Researcher: One tyrosine near the end of the target's chain is held by both chains of this antibody Fv. The target is a Nif11 domain-containing protein from Lentisphaerota.

Its sequence is: MSKENIVLFYAHLERDPELRRKAMSFREIYEKQEDVIDAFINFAGKLGYEFTFREFMEHMYSQARERE

The starting antibody is: VH: EVQLVESGGGLVQPGGSLRLSCAASGFSSLFYNMHWVRQAPGKGLEWVGLIMQLLGVTIYDPKFQDRATISADNSKNTAYLQMNSLRAEDTAVYYCARDEHGILDYWGQGTLVTVSS VL: DIQMTQSPSSLSASVGDRVTITCRASRDISDYLNWYQQKPGKAPKVLIYYARKLYEGVPSRFSGSGSGTDYTLTISSLQPEDFATYYCLQVYNAPLTFGQGTKVEIK

Co-folded model of the target and the binder:
Amino acid sequence: MSKENIVLFYAHLERDPELRRKAMSFREIYEKQEDVIDAFINFAGKLGYEFTFREFMEHMYSQARERE
Amino acid sequence: EVQLVESGGGLVQPGGSLRLSCAASGFSSLFYNMHWVRQAPGKGLEWVGLIMQLLGVTIYDPKFQDRATISADNSKNTAYLQMNSLRAEDTAVYYCARDEHGILDYWGQGTLVTVSS
Amino acid sequence: DIQMTQSPSSLSASVGDRVTITCRASRDISDYLNWYQQKPGKAPKVLIYYARKLYEGVPSRFSGSGSGTDYTLTISSLQPEDFATYYCLQVYNAPLTFGQGTKVEIK
């Protein structure tokens, strides 16, 4: 389930400082917040934690209306 | 255990600025969303905004977006709210709250900001 | 923005009474609705999340119900410590929005 993948990914980041540092680096690379979120999701997917932008925003807050 | 302590409130003149702090203990705030909520004297609760700390992503109620900035320093386990161009209607107790899966489960005791001449 | 209309704004009740507070959302919020209790001079405390789930340590006399746009907090037998102001909060979409609050007073 996608919510489980988000939770597992956060737990992995809590245990692994190098992955954590990589995950935190996207805010330094991209100016648009949407691009930061997309990079975070892509990085998680490459590690086997698949979830979509909509699923991530639903996990945080339902229905990301700001994404026109 | 889990605690949040707000600080930085006080008396400010209209047009002024201030920076509120939310110090977390008992957990690493980096892995949680942190919210700011305010309450004017005798009034209801009003959401100001949040930060997703791992990503550095912030979301604001549009009425604050031009003059509020939420940030965090994970080395200090602390989130911040910067407010500029303060007005009398910004007089409120400001709370920070931890977000776990859409639940604002732990709140600080708040810090009072008074905006008056 | 999702408007939350809470009713009543205040009520007076006696210990032992059943109390019902309602929130209506301006659109479907899919059970992303939490209930909070606040006493004077204190921060809010979560009672109910996801419309009906009881937060840890909250007495079982509190319950949540409803769906879609209409949600209800029920206190089955009011106790002296339940005199407080109650708020609903939708966590469906930003900006997050509270109901205006319901003050429960001793009769």

How do they meet?

Modeller: Every structure and binding effect here is inferred by computation, and none is measured. Numbering runs sequentially along each chain; I call antibody residues heavy or light, and all others are the target's. Your tyrosine, Y61, lies among heavy H35, heavy D99, light V91 and light L96. Heavy CDR-H2 covers a hydrophobic helical surface including I37, F40, F56 and M60.

Researcher: Heavy L30, in CDR-H1, rests on R20 and M24, while heavy G56 grazes R27 and Q33. What do heavy L30K and heavy G56M do?

Modeller: That mutant ranks lower than the start. The methionine reaches R27, and the lysine keeps M24 but sits near the positive R20. Repulsion is plausible, though neither change is isolated.

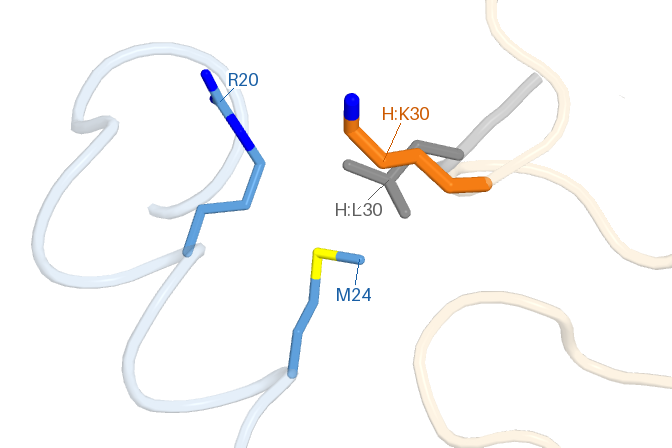
Heavy L30K beside R20 and M24, with the old side chain gray, the new one orange and target residues blue. The close-ups each come from a single predicted structure, whose polar contacts are dashed; the text follows the consensus of the predictions, so the two can differ.

Researcher: What about heavy G102Y, in CDR-H3, where the glycine has no consistent contact?

Modeller: It outperforms the start in silico and becomes the working design, on which changes now build. The new ring lies against Y61, probably burying surface that glycine cannot cover.

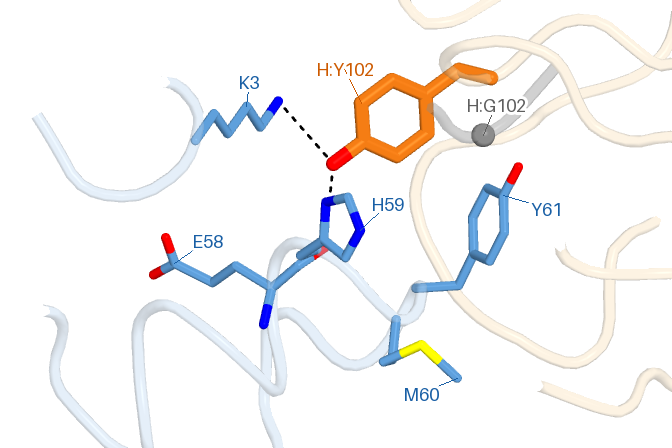
Heavy G102Y with target E58, H59, M60 and Y61.

Researcher: Take heavy M52A, light Y32N and light N93Y. The methionine touches Y10, F56 and M60, light Y32 has no regular partner, and light N93 hydrogen-bonds to the Q63 backbone.

Modeller: Together they rank lower. Alanine retains only M60, and light Y93 leans on Q63 without the hydrogen bond. Either loss could be responsible.

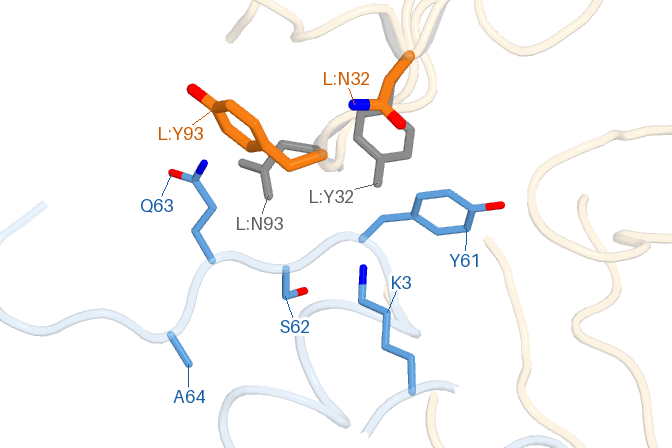
Light N93Y and light Y32N with target Y61, S62, Q63 and A64.

Researcher: Heavy F31 contacts L13, E14 and R20, heavy L54 meets F40, and light L96 meets Y61. How do heavy F31I, heavy L54Q and light L96E fare?

Modeller: They underperform by a wide margin in silico, and no reliable pose emerges. Making those leucines polar may spoil hydrophobic packing, but there are no trustworthy contacts to check.

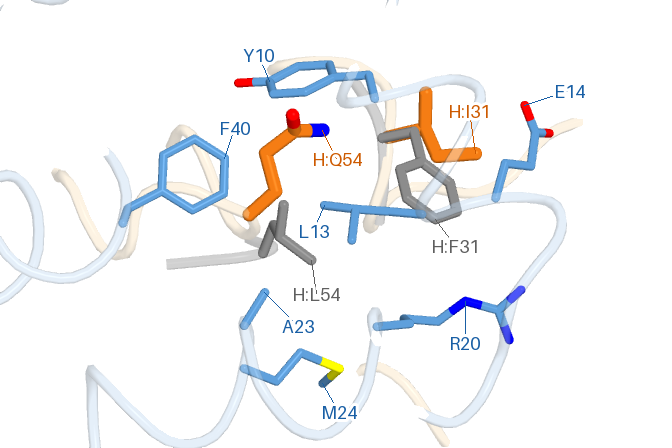
Heavy L54Q and heavy F31I laid onto the earlier pose, with target L13, E14, R20 and F40.

Researcher: And light A94P? This CDR-L3 alanine touches Y61, and their backbones share a hydrogen bond.

Modeller: The mutant ranks lower. Proline contacts A64 instead. It has no amide hydrogen to donate, which may explain the lost bond to Y61.

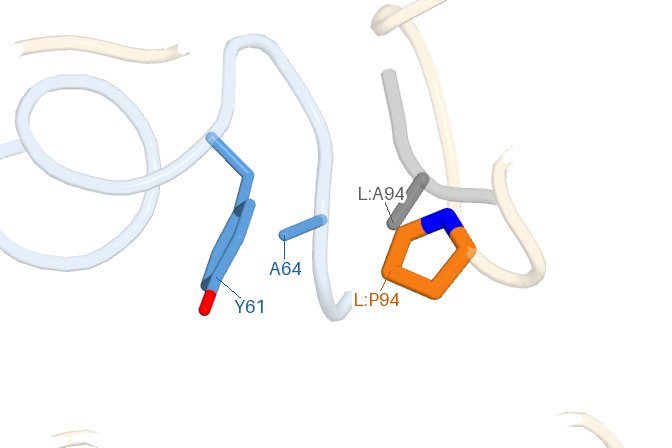
Light A94P with target Y61 and A64.

Researcher: In CDR-H2, heavy L50 sits against Y61 and heavy L54 against F40. What follows from heavy L50I with heavy L54Y?

Modeller: A far lower ranking. Isoleucine still meets Y61, while the tyrosine leaves F40 for Y10, L13, R20 and M24, and heavy F31 loses L13. The ring may crowd its neighbour, though isoleucine's branching could also matter. Touching more residues need not mean fitting better.

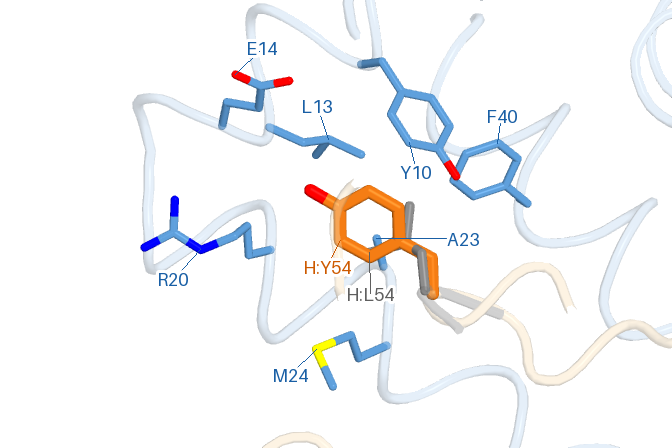
Heavy L54Y with target Y10, L13, R20, M24 and F40.

Researcher: How about heavy I59V and light Y92S, whose original side chains touch M60 and Q63 respectively?

Modeller: The mutant ranks about level, so the working design stays. Valine keeps M60, and serine lets go of Q63. That contact seems dispensable here, unless gains elsewhere, such as heavy V57 reaching M60, compensate.

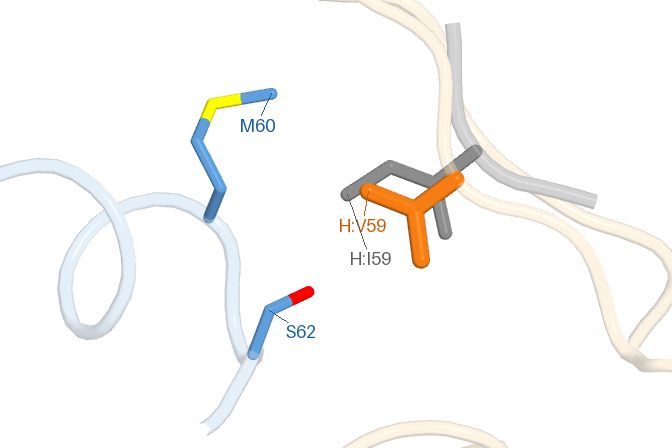
Heavy I59V with target M60 and S62.

Researcher: Heavy D99, in CDR-H3, lies against Y61 and hydrogen-bonds to it. What does heavy D99L do?

Modeller: It underperforms in silico. Leucine only brushes Y61 and Q63, so in these surroundings it apparently gives up a hydrogen bond for little packing.

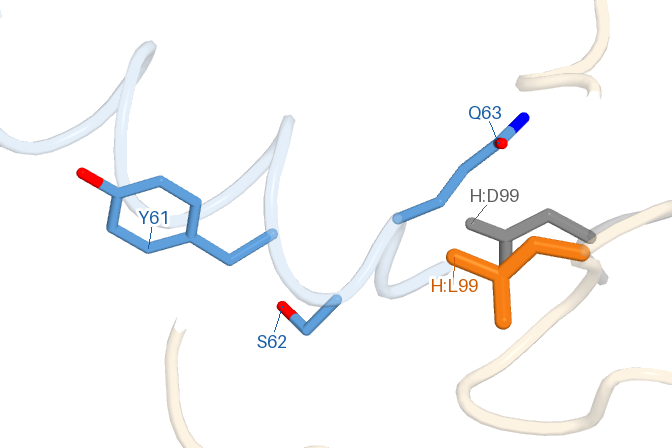
Heavy D99L with target Y61, S62 and Q63.

Researcher: Consider heavy L54G, heavy Y102W and light Y92F. The existing residues contact F40, Y61 and Q63, in that order.

Modeller: This mutant ranks far lower and cannot be placed on the target with confidence. Glycine removes a hydrophobic side chain and may loosen the loop, but the aromatic changes could contribute.

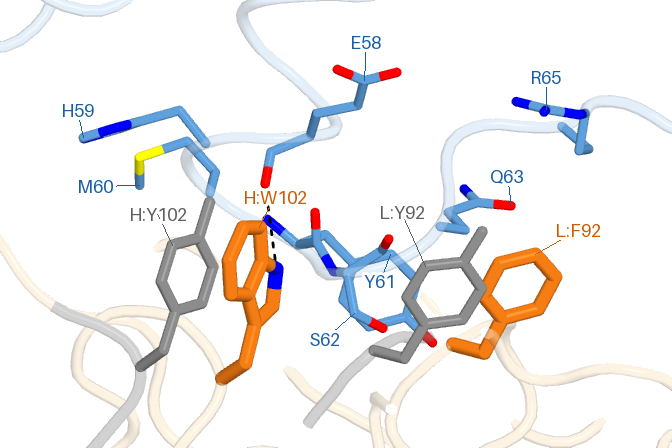
Heavy Y102W and light Y92F with target Y61, S62, Q63 and R65.

Researcher: What of heavy M52H with light Y32H? The methionine still lies among Y10, F56 and M60, and the tyrosine still lacks a steady partner.

Modeller: The pair ranks higher, and both enter the working design. Heavy H52 hydrogen-bonds to Y10 while keeping F56 and M60, and framework residue heavy N74 gains a bond to R27. A ring that both packs and bonds seems suited to this spot. Light H32 makes no lasting contact, though it could help indirectly.

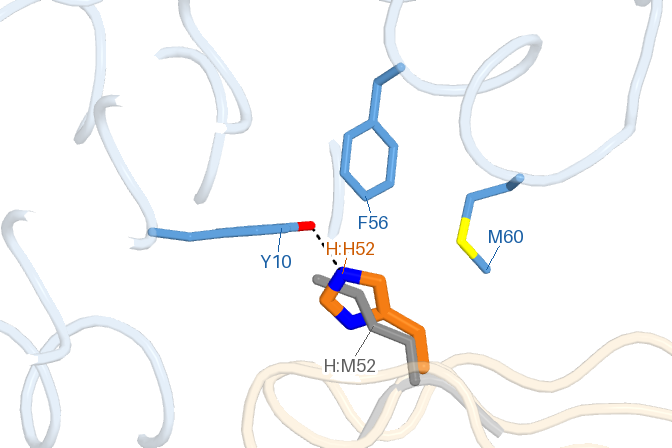
Heavy M52H with target Y10, F56 and M60.

Researcher: Heavy V57 nestles among Q33, I37 and M60, and light N93 bonds to the Q63 backbone. What happens with heavy V57F and light N93V?

Modeller: In silico they underperform heavily. Phenylalanine keeps the same neighbours, but heavy T58 loses its hydrogen bonds to Q33 and heavy H52 loses F56, suggesting that the bulk displaces the loop. Light V93 also touches Q63 without bonding to it.

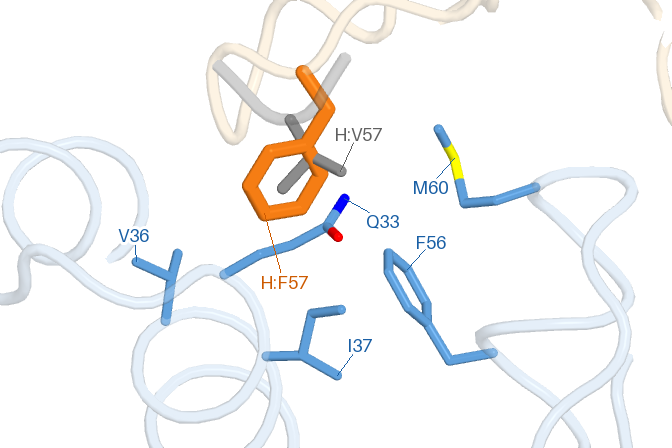
Heavy V57F with target Q33, I37, F56 and M60.

Researcher: And heavy L30K, heavy N33R and heavy I59K? The leucine contacts R20 and M24, the asparagine skims H59, M60 and Y61, and the isoleucine meets M60.

Modeller: They rank far lower, with a different pose. Heavy K30 now bonds to Y61, heavy R33 forms salt bridges with E34 and D38, and heavy K59 with E34 and D35. The added positive charge probably draws the antibody toward this acidic patch at the expense of its earlier fit.

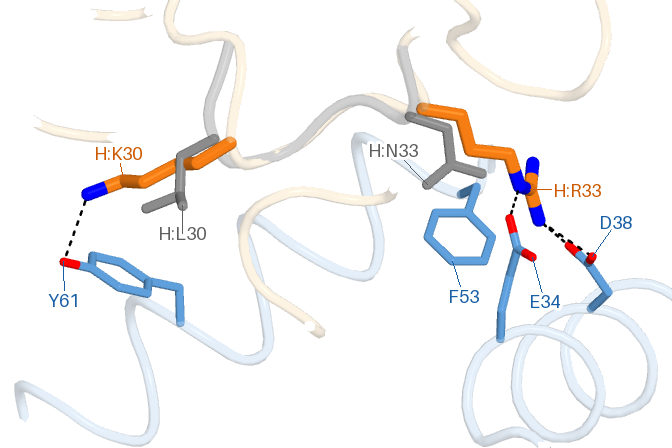
Heavy N33R and heavy L30K with target E34, D38, F53 and Y61, the old binder laid onto the new pose.

Researcher: Suppose the changes are heavy L30I, heavy D99L and light V91N. Heavy L30 touches R20 and M24, heavy D99 bonds to Y61, and light V91 rests against Y61.

Modeller: That mutant outperforms the working design in silico and replaces it. Heavy I30 keeps M24, heavy L99 settles against Y61, S62 and Q63, and light N91 hydrogen-bonds to the Y61 backbone. The backbones of heavy F31 and heavy N33 also gain bonds to Q63. Heavy D99L alone ranks lower in the earlier background, so its effect appears to depend on context. Perhaps light N91 makes up for the lost polar contact, but no single change can take the credit.

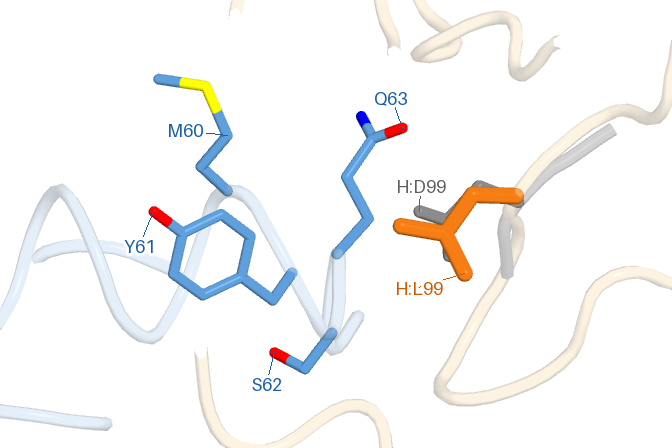
Heavy D99L with target M60, Y61, S62 and Q63.

Researcher: Heavy L50 now touches M60 and Y61, and light Y92 hydrogen-bonds to R54. How do heavy L50Y and light Y92I compare?

Modeller: They rank lower. Heavy Y50 keeps the same partners, but heavy H52 loses F56 and light L96 loses Y61, possibly through crowding. Light I92 gives up the R54 bond and only grazes Y61.

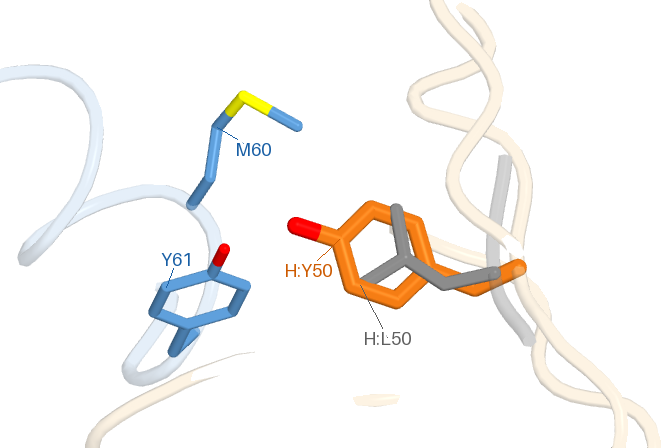
Heavy L50Y with target M60 and Y61.

Researcher: What about heavy L55R, where the leucine sits among V36, F40 and F56?

Modeller: It ranks far lower, and the pose shifts. Arginine contacts F40, F56 and M60 and bonds to H59, while heavy L50 loses Y61 and heavy H52 loses F56. This hydrophobic patch probably accommodates a charge poorly.

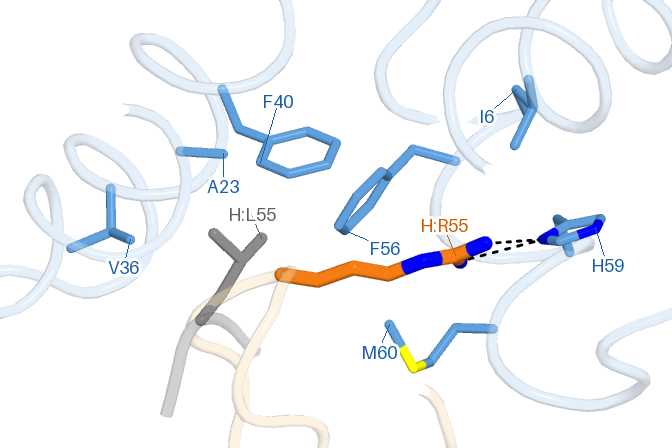
Heavy L55R with target V36, F40, F56, H59 and M60.

Researcher: Take heavy F31Y, heavy L55Q and light Y92W. The phenylalanine touches E14 and R20 and bonds to Q63 through its backbone, the leucine occupies that same patch, and the tyrosine bonds to R54.

Modeller: The mutant underperforms greatly in silico, leaving no dependable pose to interpret. A polar residue at heavy 55 is a reasonable suspect given the arginine result, but the other changes cannot be cleared.

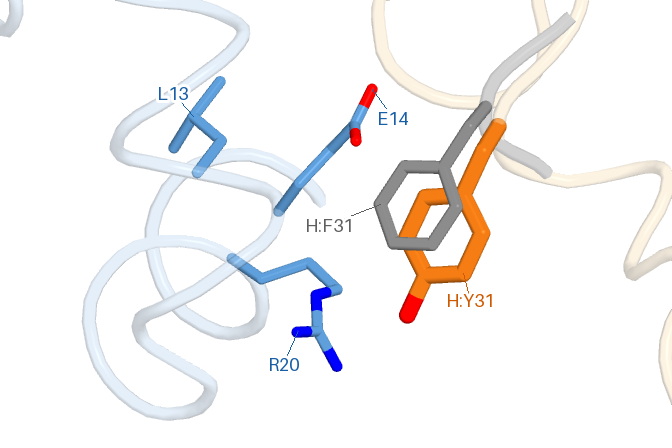
Heavy F31Y laid onto the earlier pose, with target L13, E14 and R20.

Researcher: Heavy Q53 bonds to R27 through its backbone, and heavy G56 lightly touches R27 and Q33. What do heavy Q53H and heavy G56Q do?

Modeller: The ranking is essentially unchanged, and neither is kept. Heavy Q56 lies against R27, but heavy 53 and heavy N74 lose their bonds to it. The gains and losses may cancel.

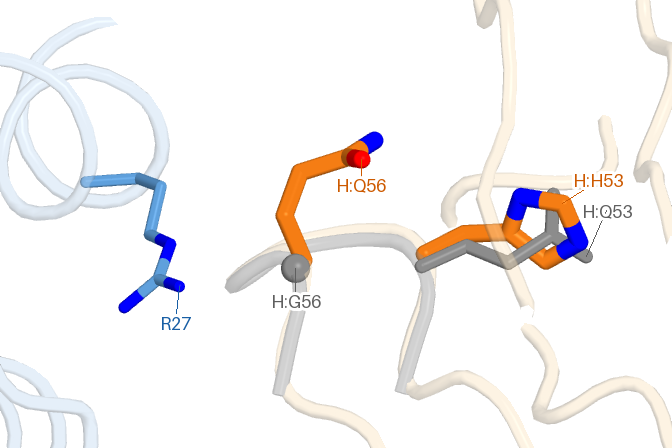
Heavy G56Q and heavy Q53H with target R27.

Researcher: Which design is best overall?

Modeller: The one carrying heavy L30I, M52H, D99L and G102Y with light Y32H and V91N. It ranks far higher than the start, and its predicted interface is confident.

Its sequence is: VH: EVQLVESGGGLVQPGGSLRLSCAASGFSSIFYNMHWVRQAPGKGLEWVGLIHQLLGVTIYDPKFQDRATISADNSKNTAYLQMNSLRAEDTAVYYCARLEHYILDYWGQGTLVTVSS VL: DIQMTQSPSSLSASVGDRVTITCRASRDISDHLNWYQQKPGKAPKVLIYYARKLYEGVPSRFSGSGSGTDYTLTISSLQPEDFATYYCLQNYNAPLTFGQGTKVEIK

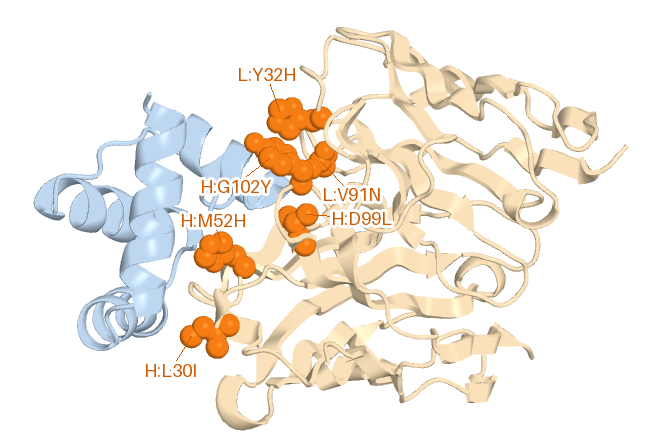
The whole final complex, with the target pale blue, the binder pale orange and side chains that differ from the start as orange spheres.

Researcher: So what does this target want from a binder?

Modeller: The predictions favor moderately sized hydrophobic side chains in CDR-H2: heavy L55 on V36, F40 and F56, heavy V57 on I37 and M60, heavy L54 on M24, and heavy L50 on M60 and Y61. Hydrogen bonds border them, from heavy H52 to Y10 and heavy T58 to Q33.

Around Y61, they favor packing from heavy L99, light A94 and light L96, accompanied by polar light N91 bonding to its backbone. In the final model, heavy Y102 and heavy H101 pair their backbones with those of S62 and Q63, heavy E100 forms a salt bridge with R65, and light Y92 bonds to R54.

Single changes argue against arginine at heavy 55, proline at light 94, and leucine at heavy 99 introduced alone. Combined changes suggest, less certainly, avoiding aromatic bulk at heavy 50, 54 and 57, tiny side chains at heavy 52 and 54, glutamine at heavy 54 or 55, and added positive charge in CDR-H1.